The starting design was an 85-residue helical minibinder directed at a DUF4398 domain-containing protein from a Planctomycetota bacterium. All structures and binding effects described here were inferred by computation, and none was observed experimentally.

Target sequence: MRWSITGILLVTLMTSCQSMQESQSLIPLPETTPAQPFSDLVTRARSQALAATECFYLNKWQDLEEIAKVMSQTARFMERATGIPAARQQQVLAIAAEIVQESSKLSTLAKSHDEPATQQCLQRIQVKVRELHEKP

Starting binder sequence: MSDDLEELEEIVEKFLENGDEEEFLNELDRYGRRYVKKSDADSPRSRRIREFFRALQRVYLLNDDDEEFRREVKKHFKDYKASVQ

Predicted starting complex, target first:
Amino acid sequence: MRWSITGILLVTLMTSCQSMQESQSLIPLPETTPAQPFSDLVTRARSQALAATECFYLNKWQDLEEIAKVMSQTARFMERATGIPAARQQQVLAIAAEIVQESSKLSTLAKSHDEPATQQCLQRIQVKVRELHEKP
Amino acid sequence: MSDDLEELEEIVEKFLENGDEEEFLNELDRYGRRYVKKSDADSPRSRRIREFFRALQRVYLLNDDDEEFRREVKKHFKDYKASVQ
């Protein structure tokens, strides 16, 4: 029994690397996680924004609330990320702070099922996550 | 062609003419919410519209070139139209 469950999980993980990356981005990291590469955190943030929009379209409000918490964590981890170009350091910190604020709002809005405000909040998050890609 | 496809086409054509990305994303999200509420979330049509929206969101998030985004919107909408005929 344990072998069968473990074997299925391991095979799924090994053969679904792209799907696993998207699923892995929805799982919170331990708060003791060492400093992460900035590019990995940006990739993680994009996957989370995509998943949040999907949950919103499907009326999965509780899942949306949980994703909002993980997006906030991802943005907080950007404060000590490795590999941020020095020219972008202040910009990245400002964008990350805005994502933390919007993600906190998103969690509250998902609890109240406020569809118009949730849609606007998600759009602002998408704009800010996109800005992490842009260069000065 | 359904009334829903005609409305979506109007949203896309308006964006291709005026280039207003914020307005486009707002109209697209409102359309998508309304469409999903009207249909079974597990239906092939509902899945295809959500795949189309996810594809556009991915292009938007990965791309800071407005002309490339415009080209990708046009391409993905053409593919979506083909998928629902």
């Amino acid at each position: 029994m344990r072998w069968s469950i473990t074997g299925i999980l391991l095979v799924t993980l090994m053969t679904s690397c792209q799907s696993m990356q998207e699923s892995q981005s929805l799982i919170p990291l331990p708060e003791t996680t060492p400093a992460q590469p900035f590019s990995d955190l940006v990739t993680r943030a994009r996957s989370q924004a995509l998943a949040a929009t999907e949950c919103f379209y499907l009326n999965k409000w509780q899942d949306l609330e949980e994703i909002a918490k993980v997006m906030s964590q991802t943005a907080r981890f950007m404060e000590r990320a490795t590999g941020i170009p020095a020219a972008r350091q202040q910009q990245v910190l400002a964008i990350a702070a805005e994502i933390v604020q919007e993600s906190s709002k998103l969690s509250t809005l998902a609890k109240s099922h406020d569809e118009p405000a949730t849609q606007q909040c998600l759009q602002r998050i998408q704009v800010k996550v996109r800005e992490l890609h842009e260069k000065p | 062609m359904s009334d829903d496809l005609e409305e979506l086409e109007e949203i896309v054509e308006k964006f291709l003419e005026n280039g207003d990305e914020e307005e486009f994303l707002n109209e697209l999200d409102r359309y998508g919410r309304r469409y999903v509420k009207k249909s079974d979330a597990d239906s092939p049509r509902s899945r295809r519209i959500r795949e189309f929206f996810r594809a556009l969101q991915r292009v938007y998030l990965l791309n800071d070139d407005d002309e490339e985004f415009r080209r990708e919107v046009k391409k993905h909408f053409k593919d979506y139209k083909a998928s629902v005929q």

The binder lay against the target mainly through its second and third helices. The second faced the target's Phe56, Tyr57, Glu115, Gln119 and Gln123, while the third ran from the target's Glu54 and Leu58 past Leu50 to Arg46 and Arg130. The binder's Glu21 and Asp66 also formed salt bridges with that Arg130. Each mutant was compared with the parent sequence, the best design up to that point.

The first mutant, R54H, replaced a third-helix arginine that formed a salt bridge with the target's Glu54. It was a poorer predicted binder. The histidine hydrogen-bonded to Glu54 and touched the target's Leu50, but the binder's Arg50 also lost its bridge to Glu54. A shorter, mostly neutral side chain probably suited this acidic spot less well.

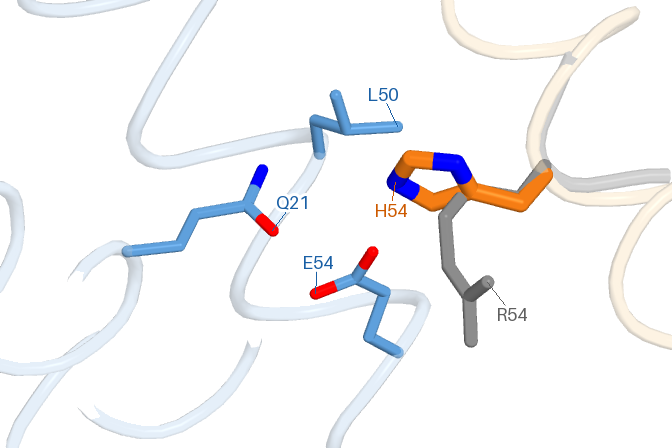
R54H with the old binder laid onto the new pose, showing the old side chain in gray, the new one in orange and the target's Gln21, Leu50 and Glu54 in blue. These views use one predicted model apiece and draw its polar contacts as dashes; only those that persist from model to model count as bonds in the text.

R50Q altered the binder's Arg50, one turn away, which paired with the target's Glu54 and rested against Leu58. Predicted affinity fell. The glutamine only grazed Leu58, and the binder's Gln57 lost hydrogen bonds to the target's Ala49 and Thr53. Arginine's charge and reach may both have helped here.

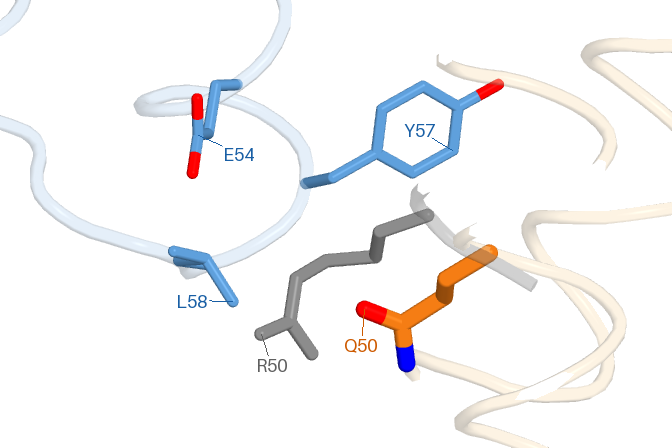
R50Q beside the target's Glu54, Tyr57 and Leu58.

Near the end of the third helix, Y60A replaced a tyrosine that lay against the target's Arg130 and made a backbone hydrogen bond with it. The modelled interface deteriorated sharply. The mutant could not be placed reliably on the target, perhaps because a methyl group cannot supply the broad surface that an aromatic ring offers an arginine.

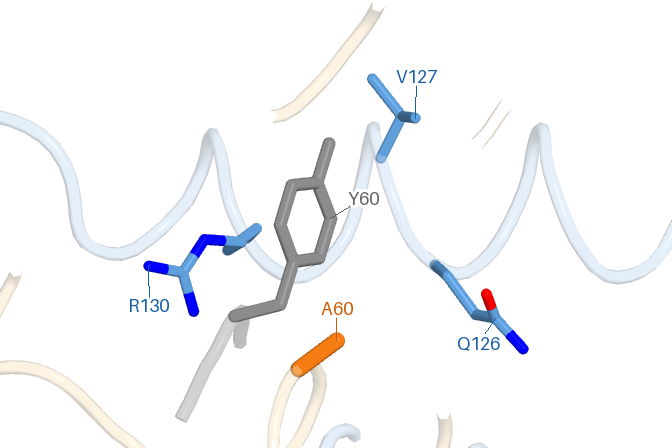
Y60A near the target's Gln126, Val127 and Arg130.

Q57P changed the binder's Gln57, which hydrogen-bonded to the target's Thr53 and the backbone of Ala49, and touched Leu50 and Gln126. This mutant came out far behind in the prediction. Its binding mode was uncertain. Proline lacks glutamine's polar group and tends to kink a helix, and either could have been responsible.

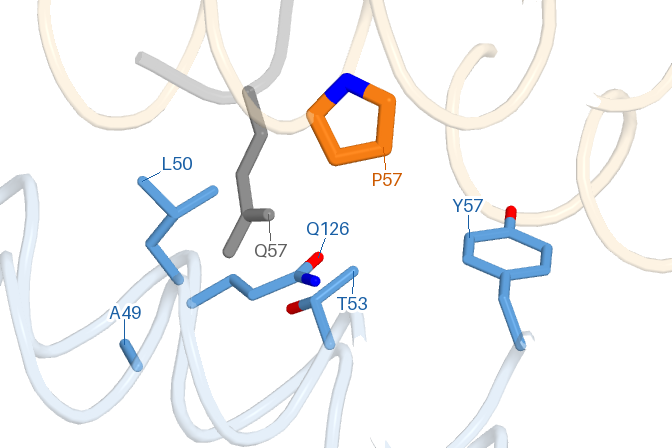
Q57P among the target's Ala49, Leu50, Thr53, Tyr57 and Gln126.

Y60P put proline in place of the binder's tyrosine next to the target's Arg130. Predicted affinity decreased steeply, and no dependable pose emerged. Helix strain may have contributed, although the alanine result suggested that losing the ring was enough.

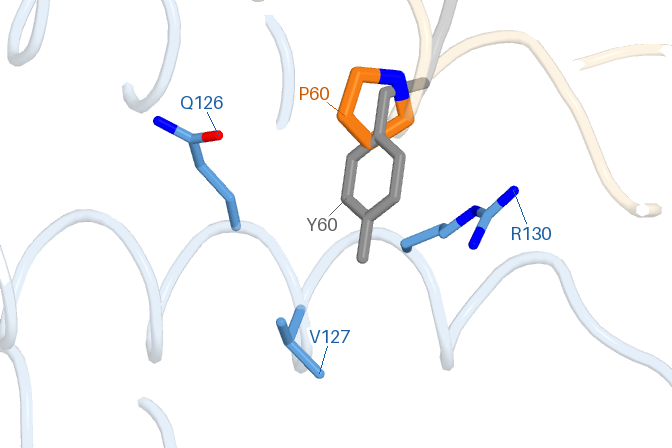
Y60P laid onto the earlier design's pose, with the target's Gln126, Val127 and Arg130.

R50E reversed the charge of the binder's arginine that contacted the target's Glu54 and Leu58. The result was a poorer predicted binder whose position on the target was unclear. Repulsion from Glu54 was plausible, on top of the lost arginine contacts seen with glutamine.

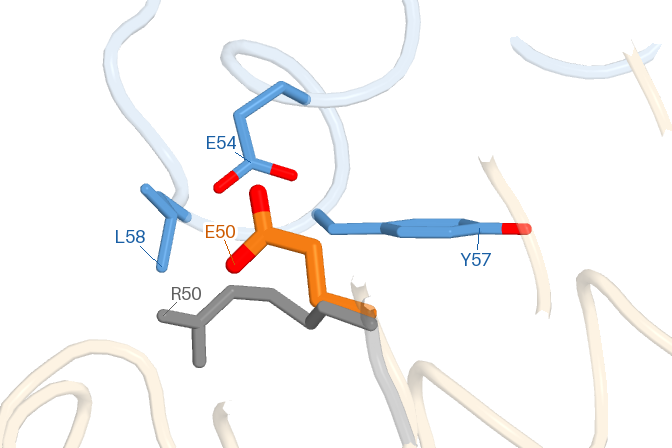
R50E laid onto the earlier design's pose, with the target's Glu54, Tyr57 and Leu58.

With Y60K, lysine replaced the binder's ring against the target's Arg130. Predicted affinity fell a long way, and the complex could not be modelled with confidence. A flexible chain was probably no substitute for a flat ring, especially with its positive charge beside an arginine.

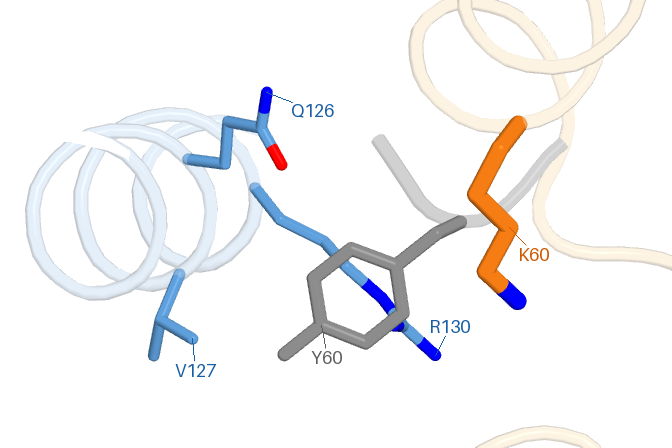
Y60K near the target's Gln126, Val127 and Arg130.

In the second helix, D29N neutralized an aspartate that hydrogen-bonded to the target's Tyr57 and touched Gln119. The modelled interface improved. Asparagine kept those contacts and also nestled against Tyr57, although the binder's Arg50 lost its salt bridge and Gln57 lost some contacts. An amide may be cheaper to bury than a charge among these uncharged neighbours. D29N became the parent sequence.

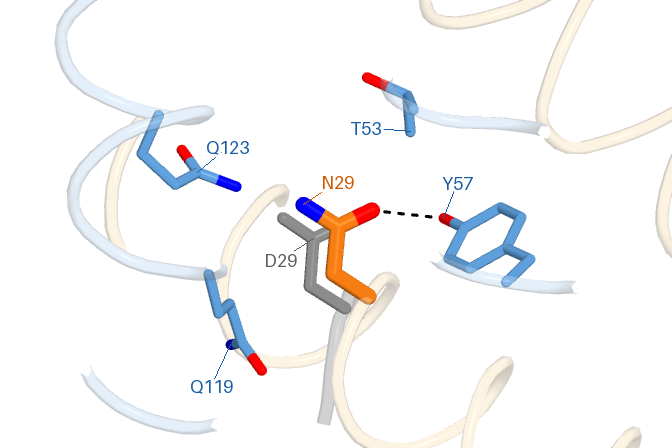
D29N with the target's Thr53, Tyr57, Gln119 and Gln123.

R54K exchanged the binder's arginine bridging to the target's Glu54 for lysine. Predicted affinity was essentially unchanged, and the edit was not kept. Lysine formed the same salt bridge, suggesting that either long, positive side chain could serve.

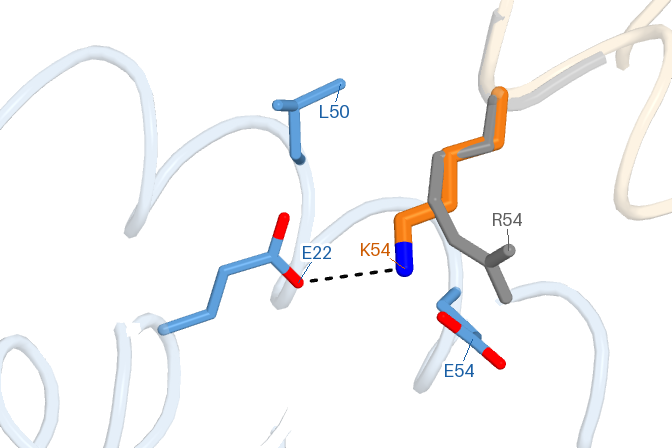
R54K with the target's Glu22, Leu50 and Glu54.

D64Y, in the loop after the third helix, replaced an aspartate that only brushed the target's Arg130, Glu134 and Lys135. The mutant came out about level in the prediction and was set aside. The tyrosine touched the target's Pro136 and made a backbone hydrogen bond with Arg130, but the binder's Asp66 lost its salt bridge to that arginine. Gains and losses may have cancelled.

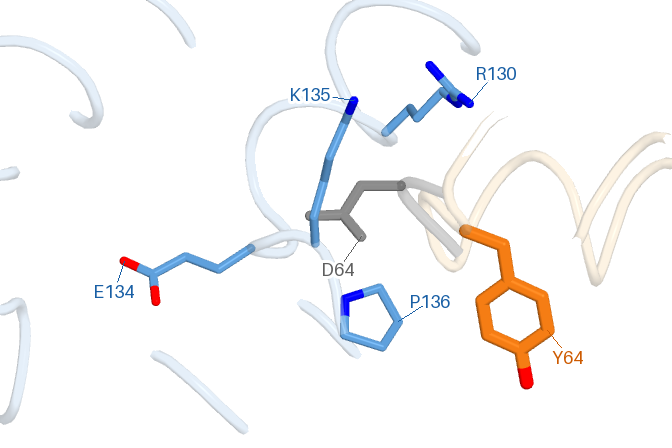
D64Y by the target's Arg130, Glu134, Lys135 and Pro136.

R30Q changed a second-helix arginine in marginal contact with the target's Gln119. The modelled interface was neither better nor poorer, so the parent sequence stayed. Glutamine was just as peripheral, and although the binder's Arg50 regained its salt bridge, position 30 seemed to contribute little.

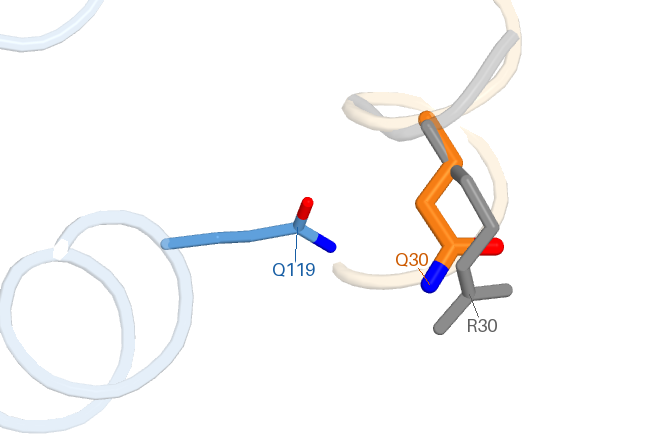
R30Q near the target's Gln119.

N63V replaced a binder loop asparagine whose contact was a backbone hydrogen bond with the target's Arg130. Predicted affinity rose substantially. Valine kept that bond and added no contacts of its own. Elsewhere, the binder's Glu22 and Asn26 settled against the target's Gln123 and Gln119, respectively, and Arg50 bridged to the target's Glu54, while the binder's Asn29 lost contacts. The effect was probably indirect, perhaps through the shape of the loop. D29N/N63V became the parent sequence.

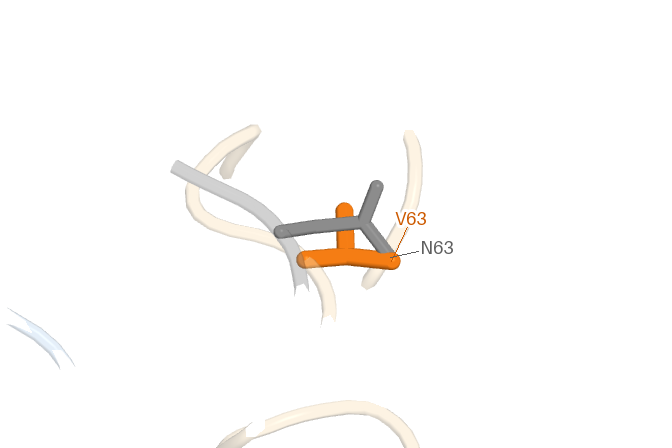
N63V, with no target residue close enough to be drawn.

V63I added one carbon to that binder valine, which met the target's Arg130 through its backbone. It was a much poorer predicted binder. The backbone bond persisted, while contacts shifted far from the edit, with the binder's Val36 and Arg50 leaving the target's Tyr57. The loop may have had little room for a larger branched residue, but the contacts did not explain so large a drop.

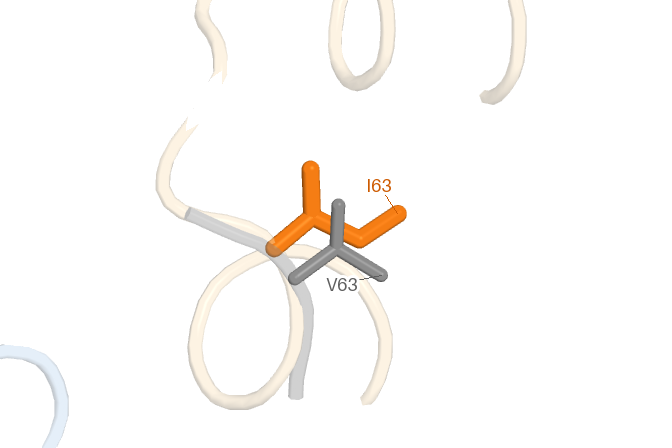
V63I, with no target residue near enough to be shown.

Y60L substituted leucine for the binder's Tyr60, which now lay against the target's Gln126 as well as Arg130. Predicted affinity decreased greatly, and the mutant had no trustworthy placement. Hydrophobic bulk alone was apparently insufficient. Together, the substitutions here pointed to tyrosine's ring, possibly with its hydroxyl.

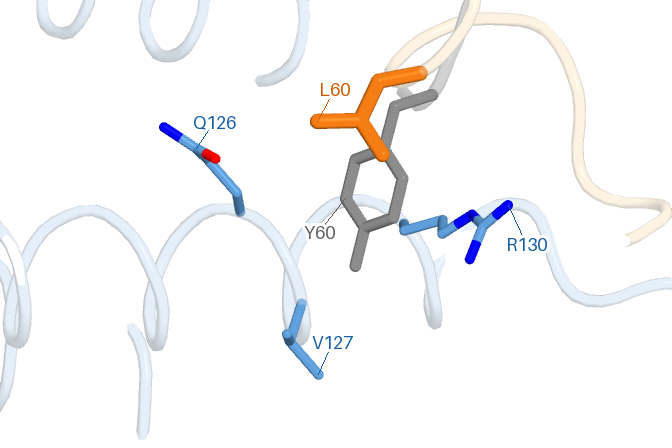
Y60L laid onto the earlier design's pose, with the target's Gln126, Val127 and Arg130.

V36Y enlarged a second-helix valine that sat against the target's Tyr57 and Leu58. This mutant came out behind in the prediction. Tyrosine touched the same residues, and the binder's Asn29 gained hydrogen bonds, but the binder's Glu22 lost contact with the target's Gln123 and Val127. The larger ring may have nudged the helix out of its seat.

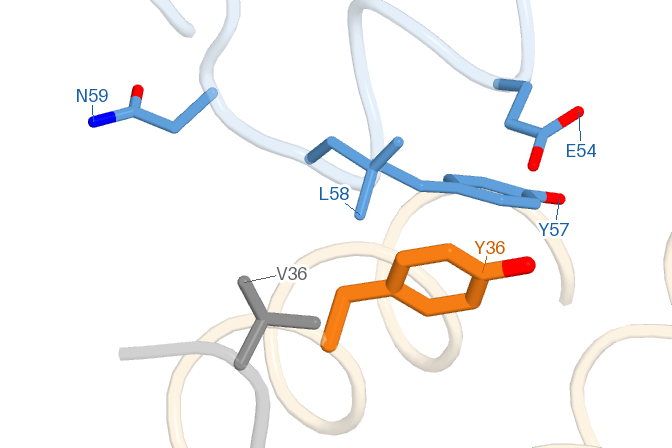
V36Y with the target's Glu54, Tyr57, Leu58 and Asn59.

R54P introduced proline where the binder's Arg54 touched and paired with the target's Glu54. The modelled interface deteriorated severely. Proline only skimmed the target's Leu50, and neither it nor the binder's Arg50 bridged to Glu54. Helix distortion on top of the lost charge would explain a larger penalty than with histidine.

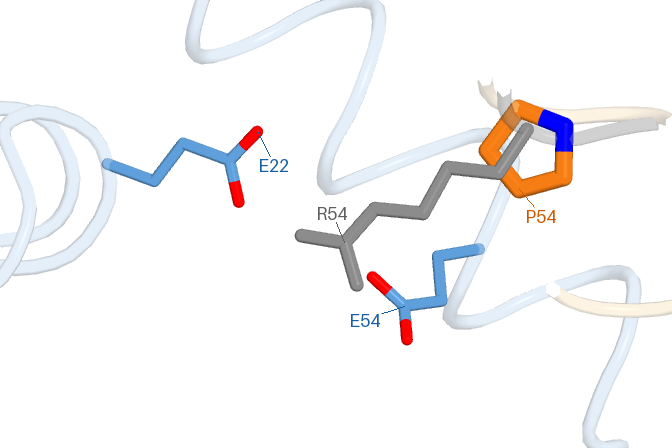
R54P near the target's Glu22 and Glu54.

R33V shortened a second-helix arginine that lay against the target's Phe56 and Tyr57, hydrogen-bonded to Asn59 and the Phe56 backbone, and formed a salt bridge with Glu115. Predicted affinity increased. The pose shifted, leaving valine against the target's Phe56 and Gln119. The binder's Leu25 gained contact with the target's Gln123 and Gln126, and the binder's Asn29 hydrogen-bonded to the target's Tyr57. A compact nonpolar side chain may have let the helix sit more snugly, while the binder's Lys37 supplied the polar contacts with the target's Asn59 and Glu115. The edit was kept.

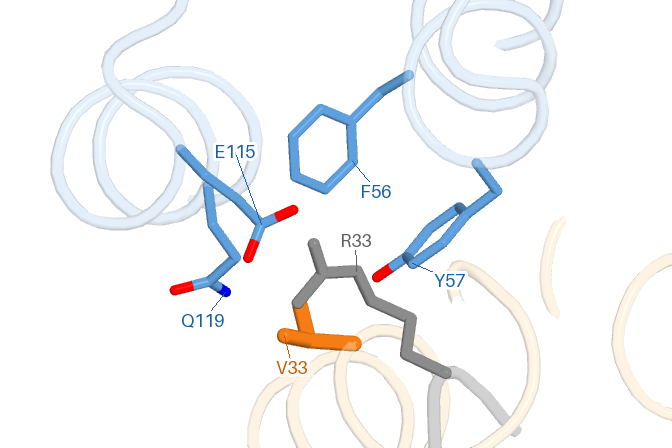
R33V with the old binder laid onto the new pose, showing the target's Phe56, Tyr57, Glu115 and Gln119.

The best design overall was D29N/R33V/N63V, a far better predicted binder than the start, with a confidently modelled interface.

Final binder sequence: MSDDLEELEEIVEKFLENGDEEEFLNELNRYGVRYVKKSDADSPRSRRIREFFRALQRVYLLVDDDEEFRREVKKHFKDYKASVQ

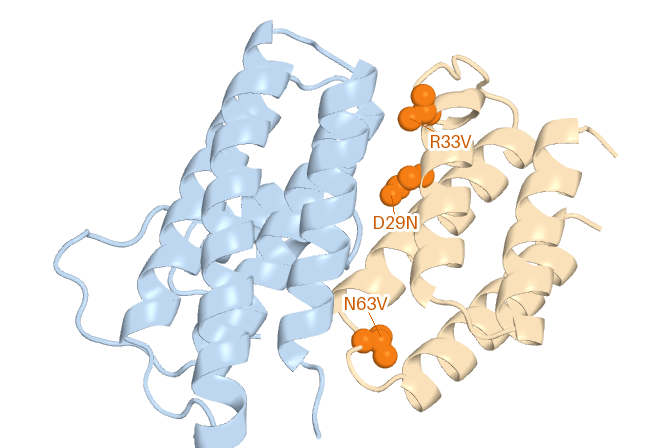
The whole final complex, with the target in pale blue, the binder in pale orange and the side chains that differ from the start as orange spheres.

For this target, the predictions favored a binder with Tyr60 against the target's Gln126 and Arg130, and with Glu21 and Asp66 pairing with that arginine. In the third helix they favored keeping Gln57 by the target's Thr53, and the models placed the binder's Leu61 against the target's Ala49 and Leu50. In the second helix they favored a neutral amide at 29 by the target's Tyr57, a small hydrophobic residue at 33 against Phe56, and valine over tyrosine at 36. Valine was preferred at loop position 63. Arginine at binder position 50 and a long, positive side chain at 54 were favored near the target's Glu54, although neither was among the final pose's main contacts. Binder positions 30 and 64 tolerated the edits tried. The predictions argued against proline in the third helix, alanine, lysine or leucine at 60, glutamine or glutamate at 50, histidine at 54 and isoleucine at 63.